Computed effects of side-chain replacements in a minibinder against CopC from Rhodoblastus

Target, the copper homeostasis periplasmic binding protein CopC: MQEKLRRRTLVSVLSFCAMVESASAHAHLQSANPAPDSIVATAPQEVWIAFSEAVEPSMSAIEIVGVQGPVAATGKAYVDQAAPAALIVKLAQPLPAGAYETRWRCVGKDSHAMRGSYHFEVRP
Starting binder, an 84-residue minibinder: MSELERLERELFRRLLEYIKNPSEETLERFFEAFEAYQEALGLPPEEAMREVLKEAPKYTDDPAGFNAILDALFDYVDYAEEQQ

Modelled complex:
């Protein structure tokens, strides 16, 4: 019962954010891991977001915020040269169980900037 | 493409140039674009942002500090465009 209610709540928030972000015609979020509005069983040690085009990593970022505040990363977000549209941040420790917000910003190769956010949950 | 969109792109392009090659010249070129952006939106000059961005290159090896500085600029841009 509570899991179904939480999923409905997360979907509603995600739908609103997705509508706002889809108004942009440039670099935008295509997929992510953990995915928006998802529940993952394995504590992730990294977060990635795949955008619709290559991004400038020095101007782009991913921040994870949990109940106890921002989650520590090992360094700046970066792109893998094999996948320059996938922005990655490695976490200092595996995420404990709980609800999280991913806040992201990106600047595409055409210098167009955008940002957004989504939620996910870690439930081992 | 609108005039505002063109000015915003120039703003971020020059920010990238400043971050890649920090100098008084690249900083001033960035603020030239920032002031043009502010003027197009009818906004007053912002001296606090100048002081914050002067320090940005010192934080290129400090991800938390660097991201806070860039997020402040993104917050300003979001605020400025919401006033339209």
């Amino acid at each position: 019962m509570q899991e179904k209610l939480r999923r409905r709540t997360l979907v509603s928030v995600l739908s609103f954010c997705a509508m706002v972000e889809s108004a942009s015609a440039h670099a935008h979020l295509q997929s992510a891991n953990p995915a928006p509005d998802s529940i993952v069983a394995t504590a992730p040690q990294e977060v990635w977001i795949a955008f619709s085009e290559a991004v400038e990593p020095s101007m782009s970022a991913i921040e994870i915020v949990g109940v106890q505040g921002p989650v520590a990363a090992t360094g700046k977000a970066y792109v893998d040269q094999a996948a320059p549209a996938a922005l990655i941040v490695k976490l200092a420790q595996p995420l404990p169980a709980g609800a999280y917000e991913t806040r992201w910003r990106c600047v595409g190769k055409d210098s167009h900037a955008m940002r957004g956010s989504y939620h996910f949950e870690v439930r081992p | 493409m609108s005039e505002l969109e063109r000015l915003e792109r120039e703003l971020f392009r020059r920010l990238l140039e400043y971050i890649k090659n920090p100098s008084e010249e690249t900083l001033e070129r960035f603020f030239e674009a920032f002031e043009a952006y502010q003027e197009a939106l009818g906004l007053p000059p912002e001296e606090a942002m100048r002081e914050v961005l002067k320090e940005a290159p010192k934080y290129t090896d400090d991800p938390a500090g660097f991201n806070a500085i860039l997020d402040a600029l993104f917050d300003y841009v979001d605020y400025a465009e919401e006033q339209q």

The site on CopC combines strand residues Ala61, Arg105 to Val107 and Ser111 to Arg115 with a short helical stretch, Ser58 and Met59, and the loop residues His26, Glu56, Gly75 to Ala77 and Asp110. It is chemically mixed: Arg105, Arg115 and Lys76 are positive, Glu56 and Asp110 are negative, and Met59 and Ala113 offer nonpolar surface.

Two binder helices cover this site in the starting model. On helix 1, Glu5 and Arg9 hydrogen-bond to target His26, Arg9 also pairs with Asp110, and Phe12, Leu15 and Leu16 lie against Met59. On helix 4, Pro63 rests on Gly75 and Lys76, Asn67 hydrogen-bonds to Arg105, and Leu70 contacts Met59 and Arg105. Asp71 pairs with Arg105, Asp75 and Asp78 pair with Arg115, and Phe74 lies across Arg105, Ala113 and Arg115.

Nobody has made or tested any of these proteins; the structures and the binding effects alike are computer predictions. Each mutant is compared with the working design, which is the best one so far.

1. The first mutant combines L16I on helix 1 with F74L on helix 4. It is expected to be a much weaker binder, so the working design stands. Leu16 contacts target Glu56 and Met59, while Phe74 covers Arg105, Ala113 and Arg115. The mutant cannot be placed reliably on CopC, so its own contacts are unknown. Loss of the aromatic ring beside the two arginines may contribute, but the two replacements are not separated.

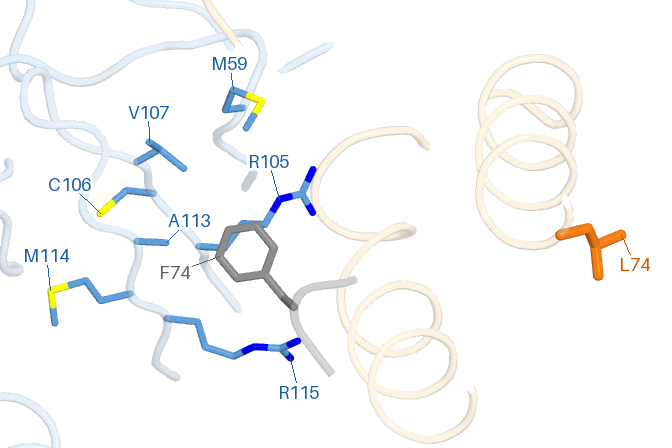
Close-up of F74L laid onto the earlier design's pose, with the old side chain in gray, the new one in orange and target residues including Arg105, Ala113 and Arg115 in blue. In every panel, a dashed line is a polar contact in that particular model; the text goes by what most predictions agree on, which may be fewer bonds.

2. F66K, on helix 4, underperforms in silico, and the starting binder is kept. Phe66 only grazes target Ser58 and Lys76, and no dependable placement is predicted with lysine there. The replacement exchanges a nonpolar ring for a positive charge near a target lysine, which plausibly does not help, although so light a contact explains little of the loss.

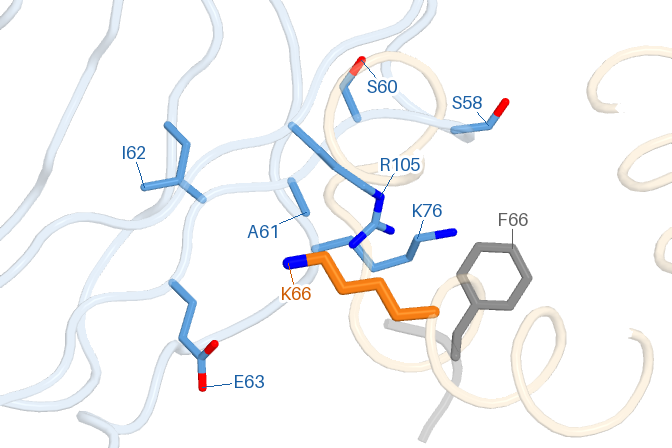
Close-up of F66K laid onto the earlier design's pose, with target residues including Ser58, Lys76 and Arg105.

3. D71E lengthens an acidic side chain on helix 4 by one carbon and keeps its charge. This mutant is predicted to bind far more weakly and is not carried forward. Asp71 forms a salt bridge with target Arg105; with glutamate, the model gives no trustworthy interface to compare. Since the charge is unchanged, the likelier problem is the extra length at this position.

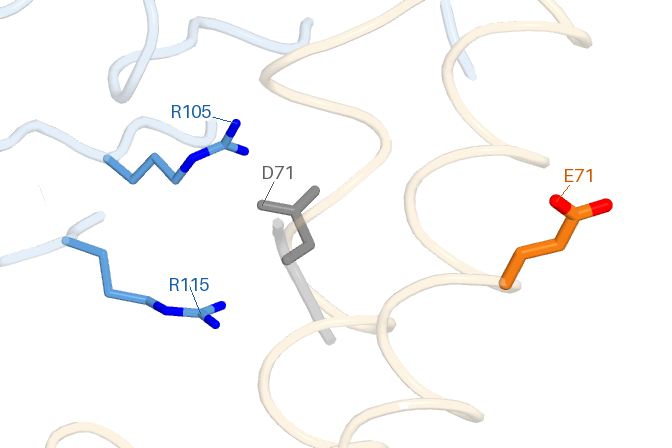
Close-up of D71E laid onto the earlier design's pose, with target residues Arg105 and Arg115.

4. L16K and F66E are introduced together, one on each helix. The pair underperforms the working design in silico, which remains in place. Leu16 gives up a nonpolar side chain that touches Glu56 and Met59 of the target, and Phe66 gives up its slight contact with Ser58 and Lys76. Each new charge has an opposite charge nearby on CopC, yet the binder is not placed with confidence. Loss of nonpolar character may outweigh any pairing, but the shares of the two replacements are unknown.

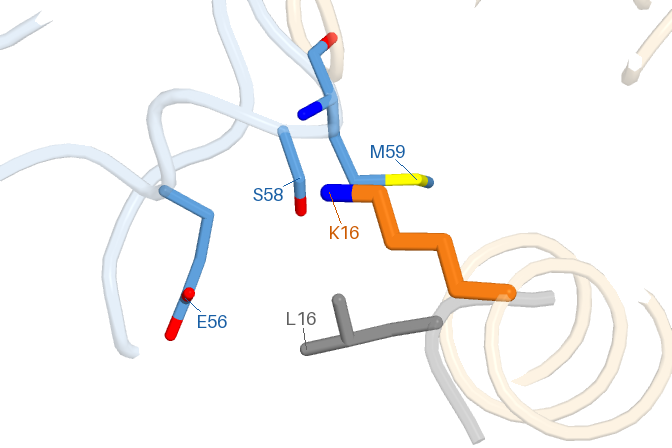
Close-up of L16K laid onto the earlier design's pose, with target residues Glu56, Ser58 and Met59.

5. L15V trims a nonpolar side chain on helix 1. It is expected to be a weaker binder, and leucine is retained. Leu15 lies firmly against target Met59, whereas Val15 makes only marginal contact with it, and the binder as a whole shifts on the surface. The smaller side chain probably fills less of the space beside the methionine.

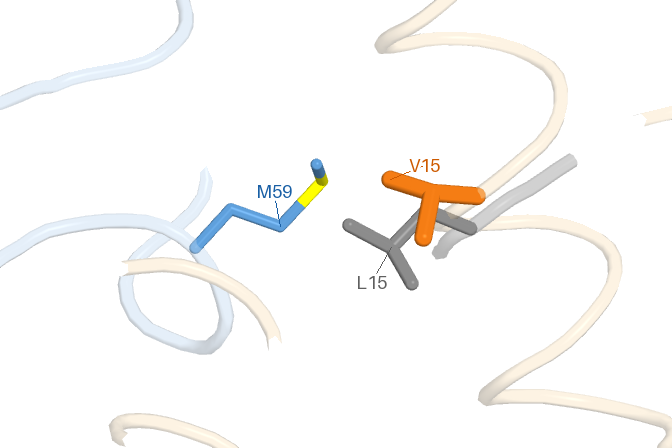
Close-up of L15V, with target residue Met59.

6. R13W on helix 1 is combined with F66K on helix 4. In silico this mutant falls far short of the working design, which is unchanged. Neither original residue does much at the interface: Arg13 brushes target Ser111, and Phe66 brushes Ser58 and Lys76. The new complex is not predicted with confidence, so the effect of tryptophan cannot be read. F66K also underperforms alone and may account for part of the loss.

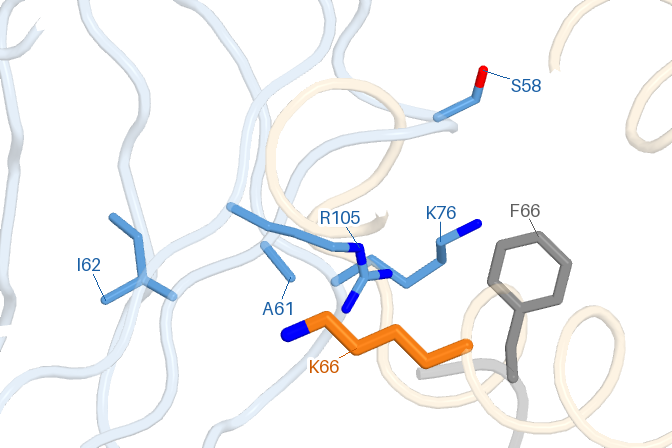
Close-up of F66K laid onto the earlier design's pose, with target residues including Ser58, Lys76 and Arg105.

7. F12E and F74N replace two aromatic residues, one on each helix. The double mutant is predicted to be a much weaker binder and is set aside. Phe12 rests on target Met59 and Ala113; Phe74 rests on Arg105, Ala113 and Arg115. No reliable arrangement is predicted once both are polar. A loss of nonpolar contact on both helices is a reasonable inference, though the pair does not show which matters more.

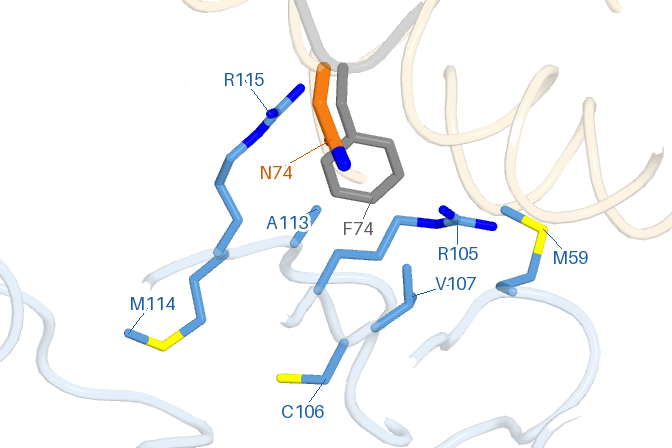
Close-up of F74N laid onto the earlier design's pose, with target residues including Met59, Arg105, Ala113 and Arg115.

8. N67D gives helix 4 another acidic residue. The mutant performs about as well as the working design in silico, and asparagine is kept. Asn67 hydrogen-bonds to target Arg105, and Asp67 forms a salt bridge with the same arginine. Meanwhile, binder Pro63 loses its contact with Lys76. The gain in charge pairing may be offset by that loss, or may add little where Asp71 already pairs with Arg105.

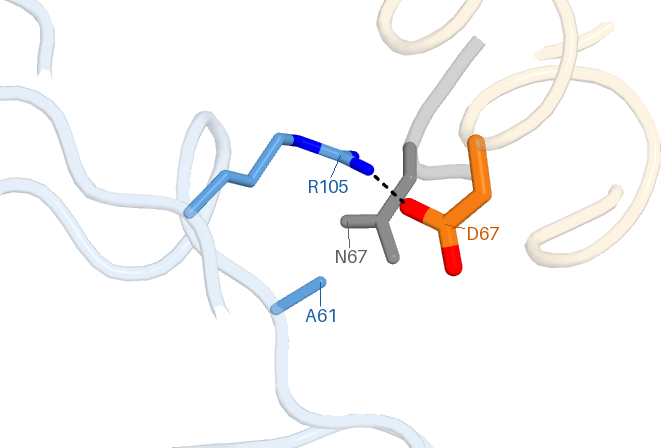
Close-up of N67D, with target residues Ala61 and Arg105.

9. F66D places a short acidic side chain on helix 4. It is expected to bind much more weakly, and Phe66 remains. The phenylalanine makes only faint contact with target Ser58 and Lys76, and the aspartate mutant has no dependable predicted interface. Lysine fails here as well, so the sign of the charge is an unlikely explanation; loss of the nonpolar ring fits both results better.

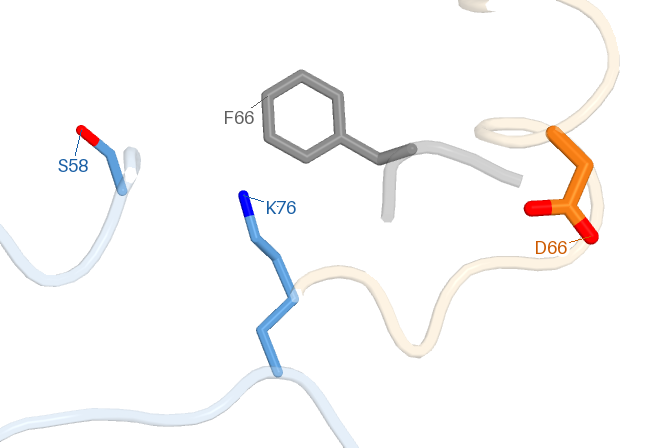
Close-up of F66D laid onto the earlier design's pose, with target residues Ser58 and Lys76.

10. F74Y and D75Q alter neighbouring residues on helix 4. Together they underperform the working design by a wide margin in silico and are not kept. Phe74 covers target Arg105, Ala113 and Arg115, while Asp75 forms a salt bridge with Arg115. The tyrosine keeps an aromatic ring but adds a hydroxyl, and the glutamine is neutral, so it cannot maintain the salt bridge. That lost charge may matter, but the model is too uncertain to divide the blame.

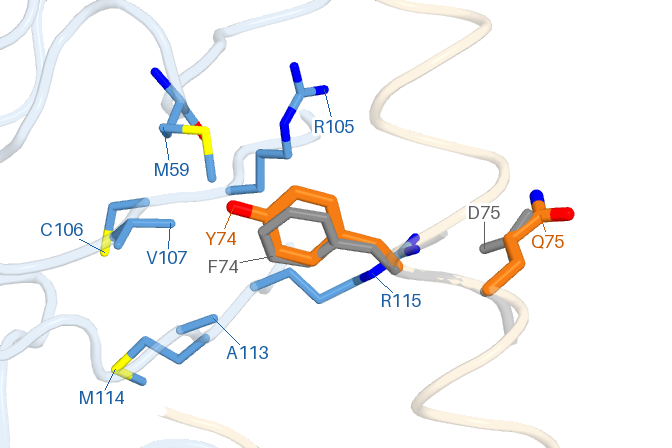
Close-up of F74Y and D75Q laid onto the earlier design's pose, with target residues including Arg105, Ala113 and Arg115.

11. L15H puts a polar ring on helix 1. This is expected to be a weaker binder, so Leu15 stays. The leucine contacts target Met59, and with histidine the binder can no longer be positioned with confidence. Histidine is probably too polar to replace leucine beside methionine; valine, which is nonpolar but smaller, also falls short at this position.

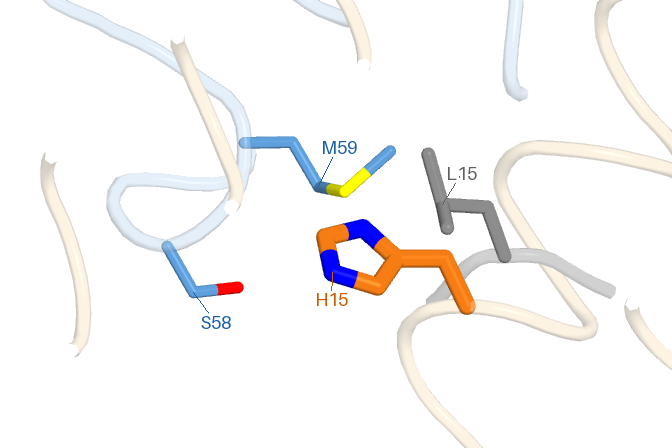
Close-up of L15H laid onto the earlier design's pose, with target residues Ser58 and Met59.

12. T60V, in the loop before helix 4, is paired with P63D at the start of that helix. The mutant outperforms the working design by a wide margin in silico and replaces it. Thr60 merely grazes target Lys76, whereas Val60 hydrogen-bonds to it through its backbone. Pro63 rests on Gly75 and Lys76; Asp63 keeps the Lys76 contact and adds a salt bridge. Phe12 loses Met59 but keeps Ala113. Opposite charge at Lys76 is a plausible source of the gain, though the replacements are not tested separately.

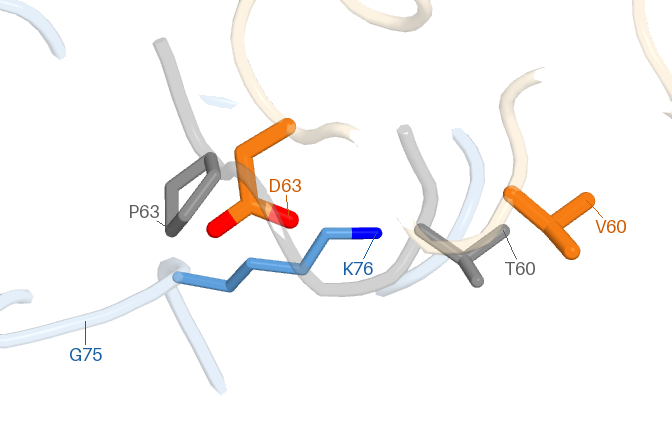
Close-up of P63D and T60V, with target residues Gly75 and Lys76.

13. F66K is now made in the new working design, with Val60 and Asp63 present. It is again expected to be a weaker binder, this time by a large margin, and is rejected. Phe66 grazes only target Ser58 here, while Lys66 has no lasting contact and the binder adopts a different placement. The contacts lost are too slight to explain the size of the effect; the ring may instead support the binder's own packing.

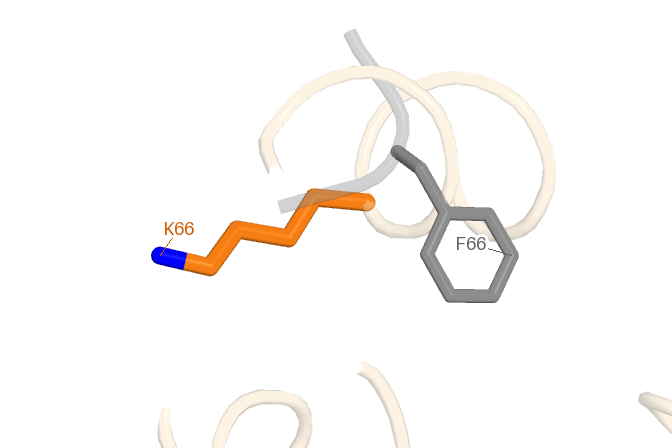
Close-up of F66K with the old binder laid onto the new pose, where no target residue is close enough to be drawn.

14. L16V shortens a nonpolar side chain on helix 1. The mutant underperforms in silico, and leucine is kept. Leu16 touches both Glu56 and Met59 of the target; Val16 retains only Met59. The binder also shifts, bringing its Lys20 close to target Lys109, where like charges should repel. Valine is probably too small to preserve the original contact.

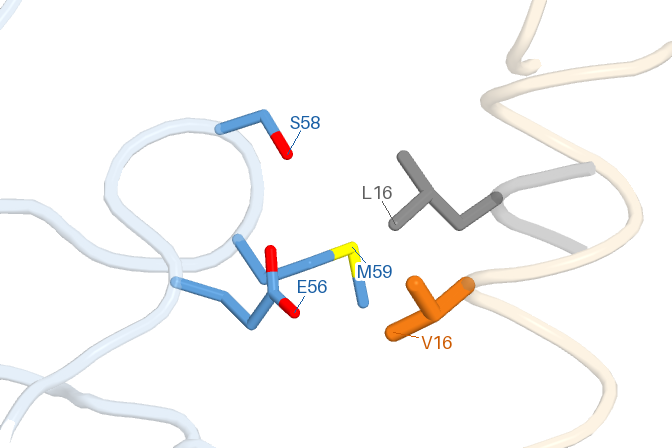
Close-up of L16V, with target residues Glu56, Ser58 and Met59.

15. R13H and K20E both fall on helix 1. The pair is predicted to bind about as well as the working design, which is retained. His13 touches target Ser111 as lightly as Arg13 does. Lys20 lies at the edge of Glu56, and Glu20 sets a like charge beside it. The salt bridge from binder Asp63 to Lys76 also disappears. These changes look unfavorable, so the contacts do not explain why the prediction holds level.

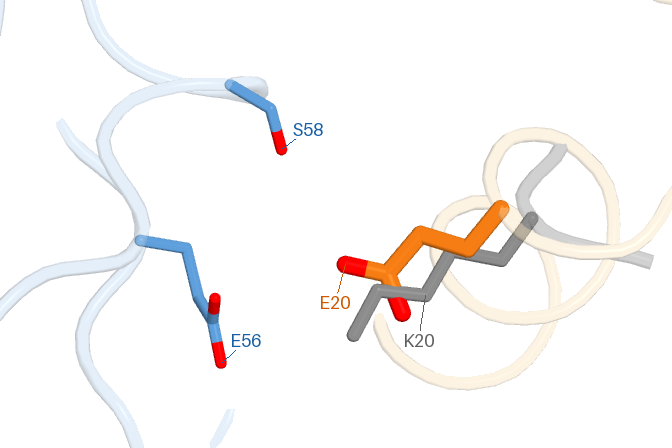
Close-up of K20E, with target residues Glu56 and Ser58.

16. F12D exchanges an aromatic side chain on helix 1 for a short acidic one. It is expected to be a much weaker binder and is not adopted. Phe12 rests on target Ala113 in the current model, and the aspartate mutant yields no reliable interface. A charged side chain is a poor match for the nonpolar alanine, which is the simplest inference from this single replacement.

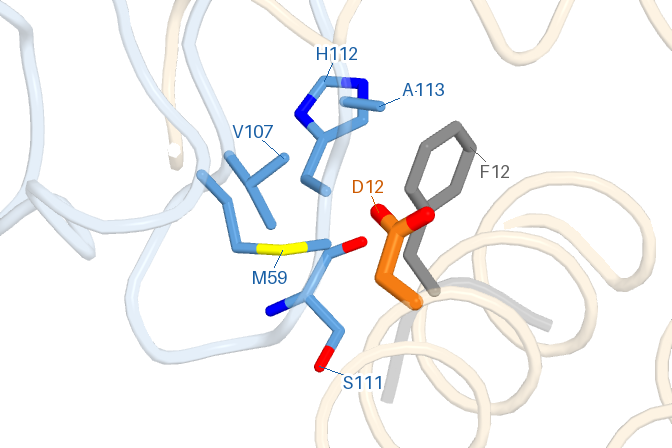
Close-up of F12D laid onto the earlier design's pose, with target residues including Met59, Ser111 and Ala113.

17. D78E extends an acidic side chain near the end of helix 4. This mutant outperforms its predecessor in silico and becomes the working design. Both Asp78 and Glu78 form a salt bridge with target Arg115. Asp71 gains a salt bridge to Arg115 as well, while the Val60 backbone hydrogen bond to Lys76 is lost. The longer side chain may suit this position better, and the added charge pairing around Arg115 is consistent with the gain.

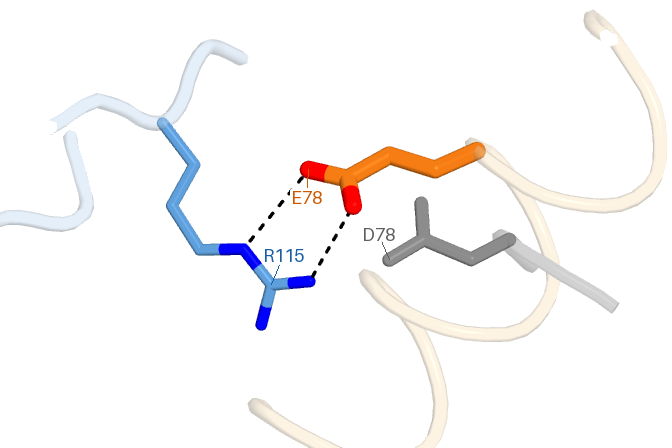
Close-up of D78E, with target residue Arg115.

18. R9T on helix 1 is joined with F74W on helix 4. The double mutant is predicted to be a far weaker binder, leaving the working design intact. Arg9 pairs with target Asp110 and contacts Ser111 and His112; threonine has no charge with which to replace that pairing. Phe74 reaches Arg105, Val107 and Ala113 to Arg115, and tryptophan is bulkier. Either change could be harmful, and without a confident model they cannot be told apart.

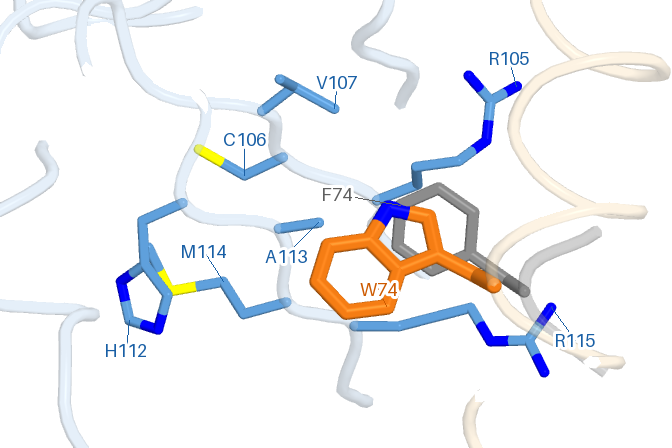
Close-up of F74W laid onto the earlier design's pose, with target residues including Arg105, Val107, Ala113 and Arg115.

19. V52I on helix 3 is combined with D63E on helix 4. The mutant is expected to be a stronger binder and becomes the working design. Neither Val52 nor Ile52 has a lasting contact with the target. Asp63 and Glu63 both rest on Lys76, and the salt bridge from Asp71 to Arg115 is lost. The listed contacts therefore do not account for the improvement, and neither replacement can be credited alone.

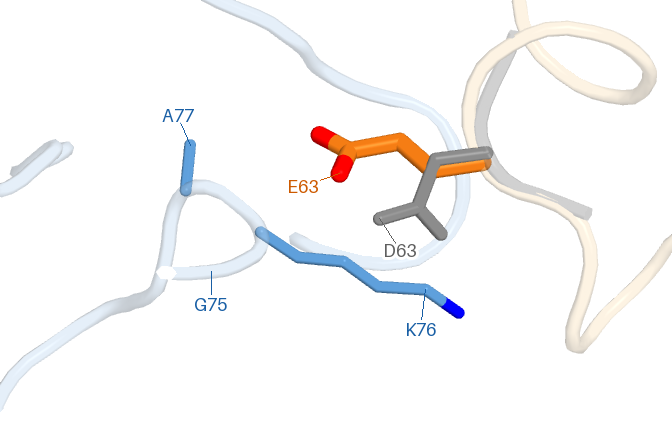
Close-up of D63E, with target residues Gly75, Lys76 and Ala77.

The best design overall is this last one, carrying V52I, T60V, P63E and D78E relative to the starting binder: MSELERLERELFRRLLEYIKNPSEETLERFFEAFEAYQEALGLPPEEAMREILKEAPKYVDDEAGFNAILDALFDYVEYAEEQQ

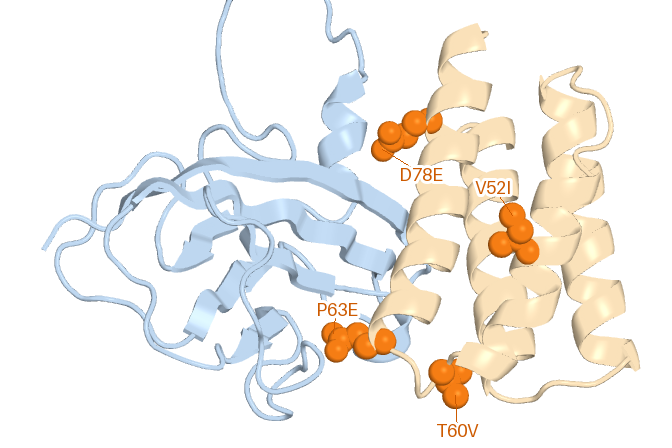
The whole final complex, with the target in pale blue, the binder in pale orange and the side chains that differ from the start as orange spheres.

It is predicted, with a confident interface, to bind far more strongly than the starting design. Its computed contacts show what this face of CopC appears to want.

On helix 1, the predictions favor nonpolar side chains of sufficient size. Leu15 against Met59 is not matched by valine or histidine, and Leu16 beside Glu56 and Met59 is not matched by valine. Phe12 against Ala113 should not become aspartate. Arg9 pairs with Asp110 and is best kept, although its only replacement is tested alongside another.

On helix 4, the predictions favor acidic side chains facing the target's arginines, with length chosen position by position: aspartate at 71 for Arg105, glutamate at 78 for Arg115. Asp75 also pairs with Arg115, but its replacement is never isolated. Asn67 and aspartate appear interchangeable opposite Arg105. Phe74 covers the strand around both arginines, and every mutant that changes it falls far behind, though always with a second replacement. Near Lys76, an acidic residue at 63 accompanies both gains there, again without being isolated.

Position 66 should stay phenylalanine: lysine and aspartate each underperform alone despite its slight contact with CopC. The broader caution is to avoid placing charge where the binder offers nonpolar surface, and to avoid assuming that a conservative change in length is harmless.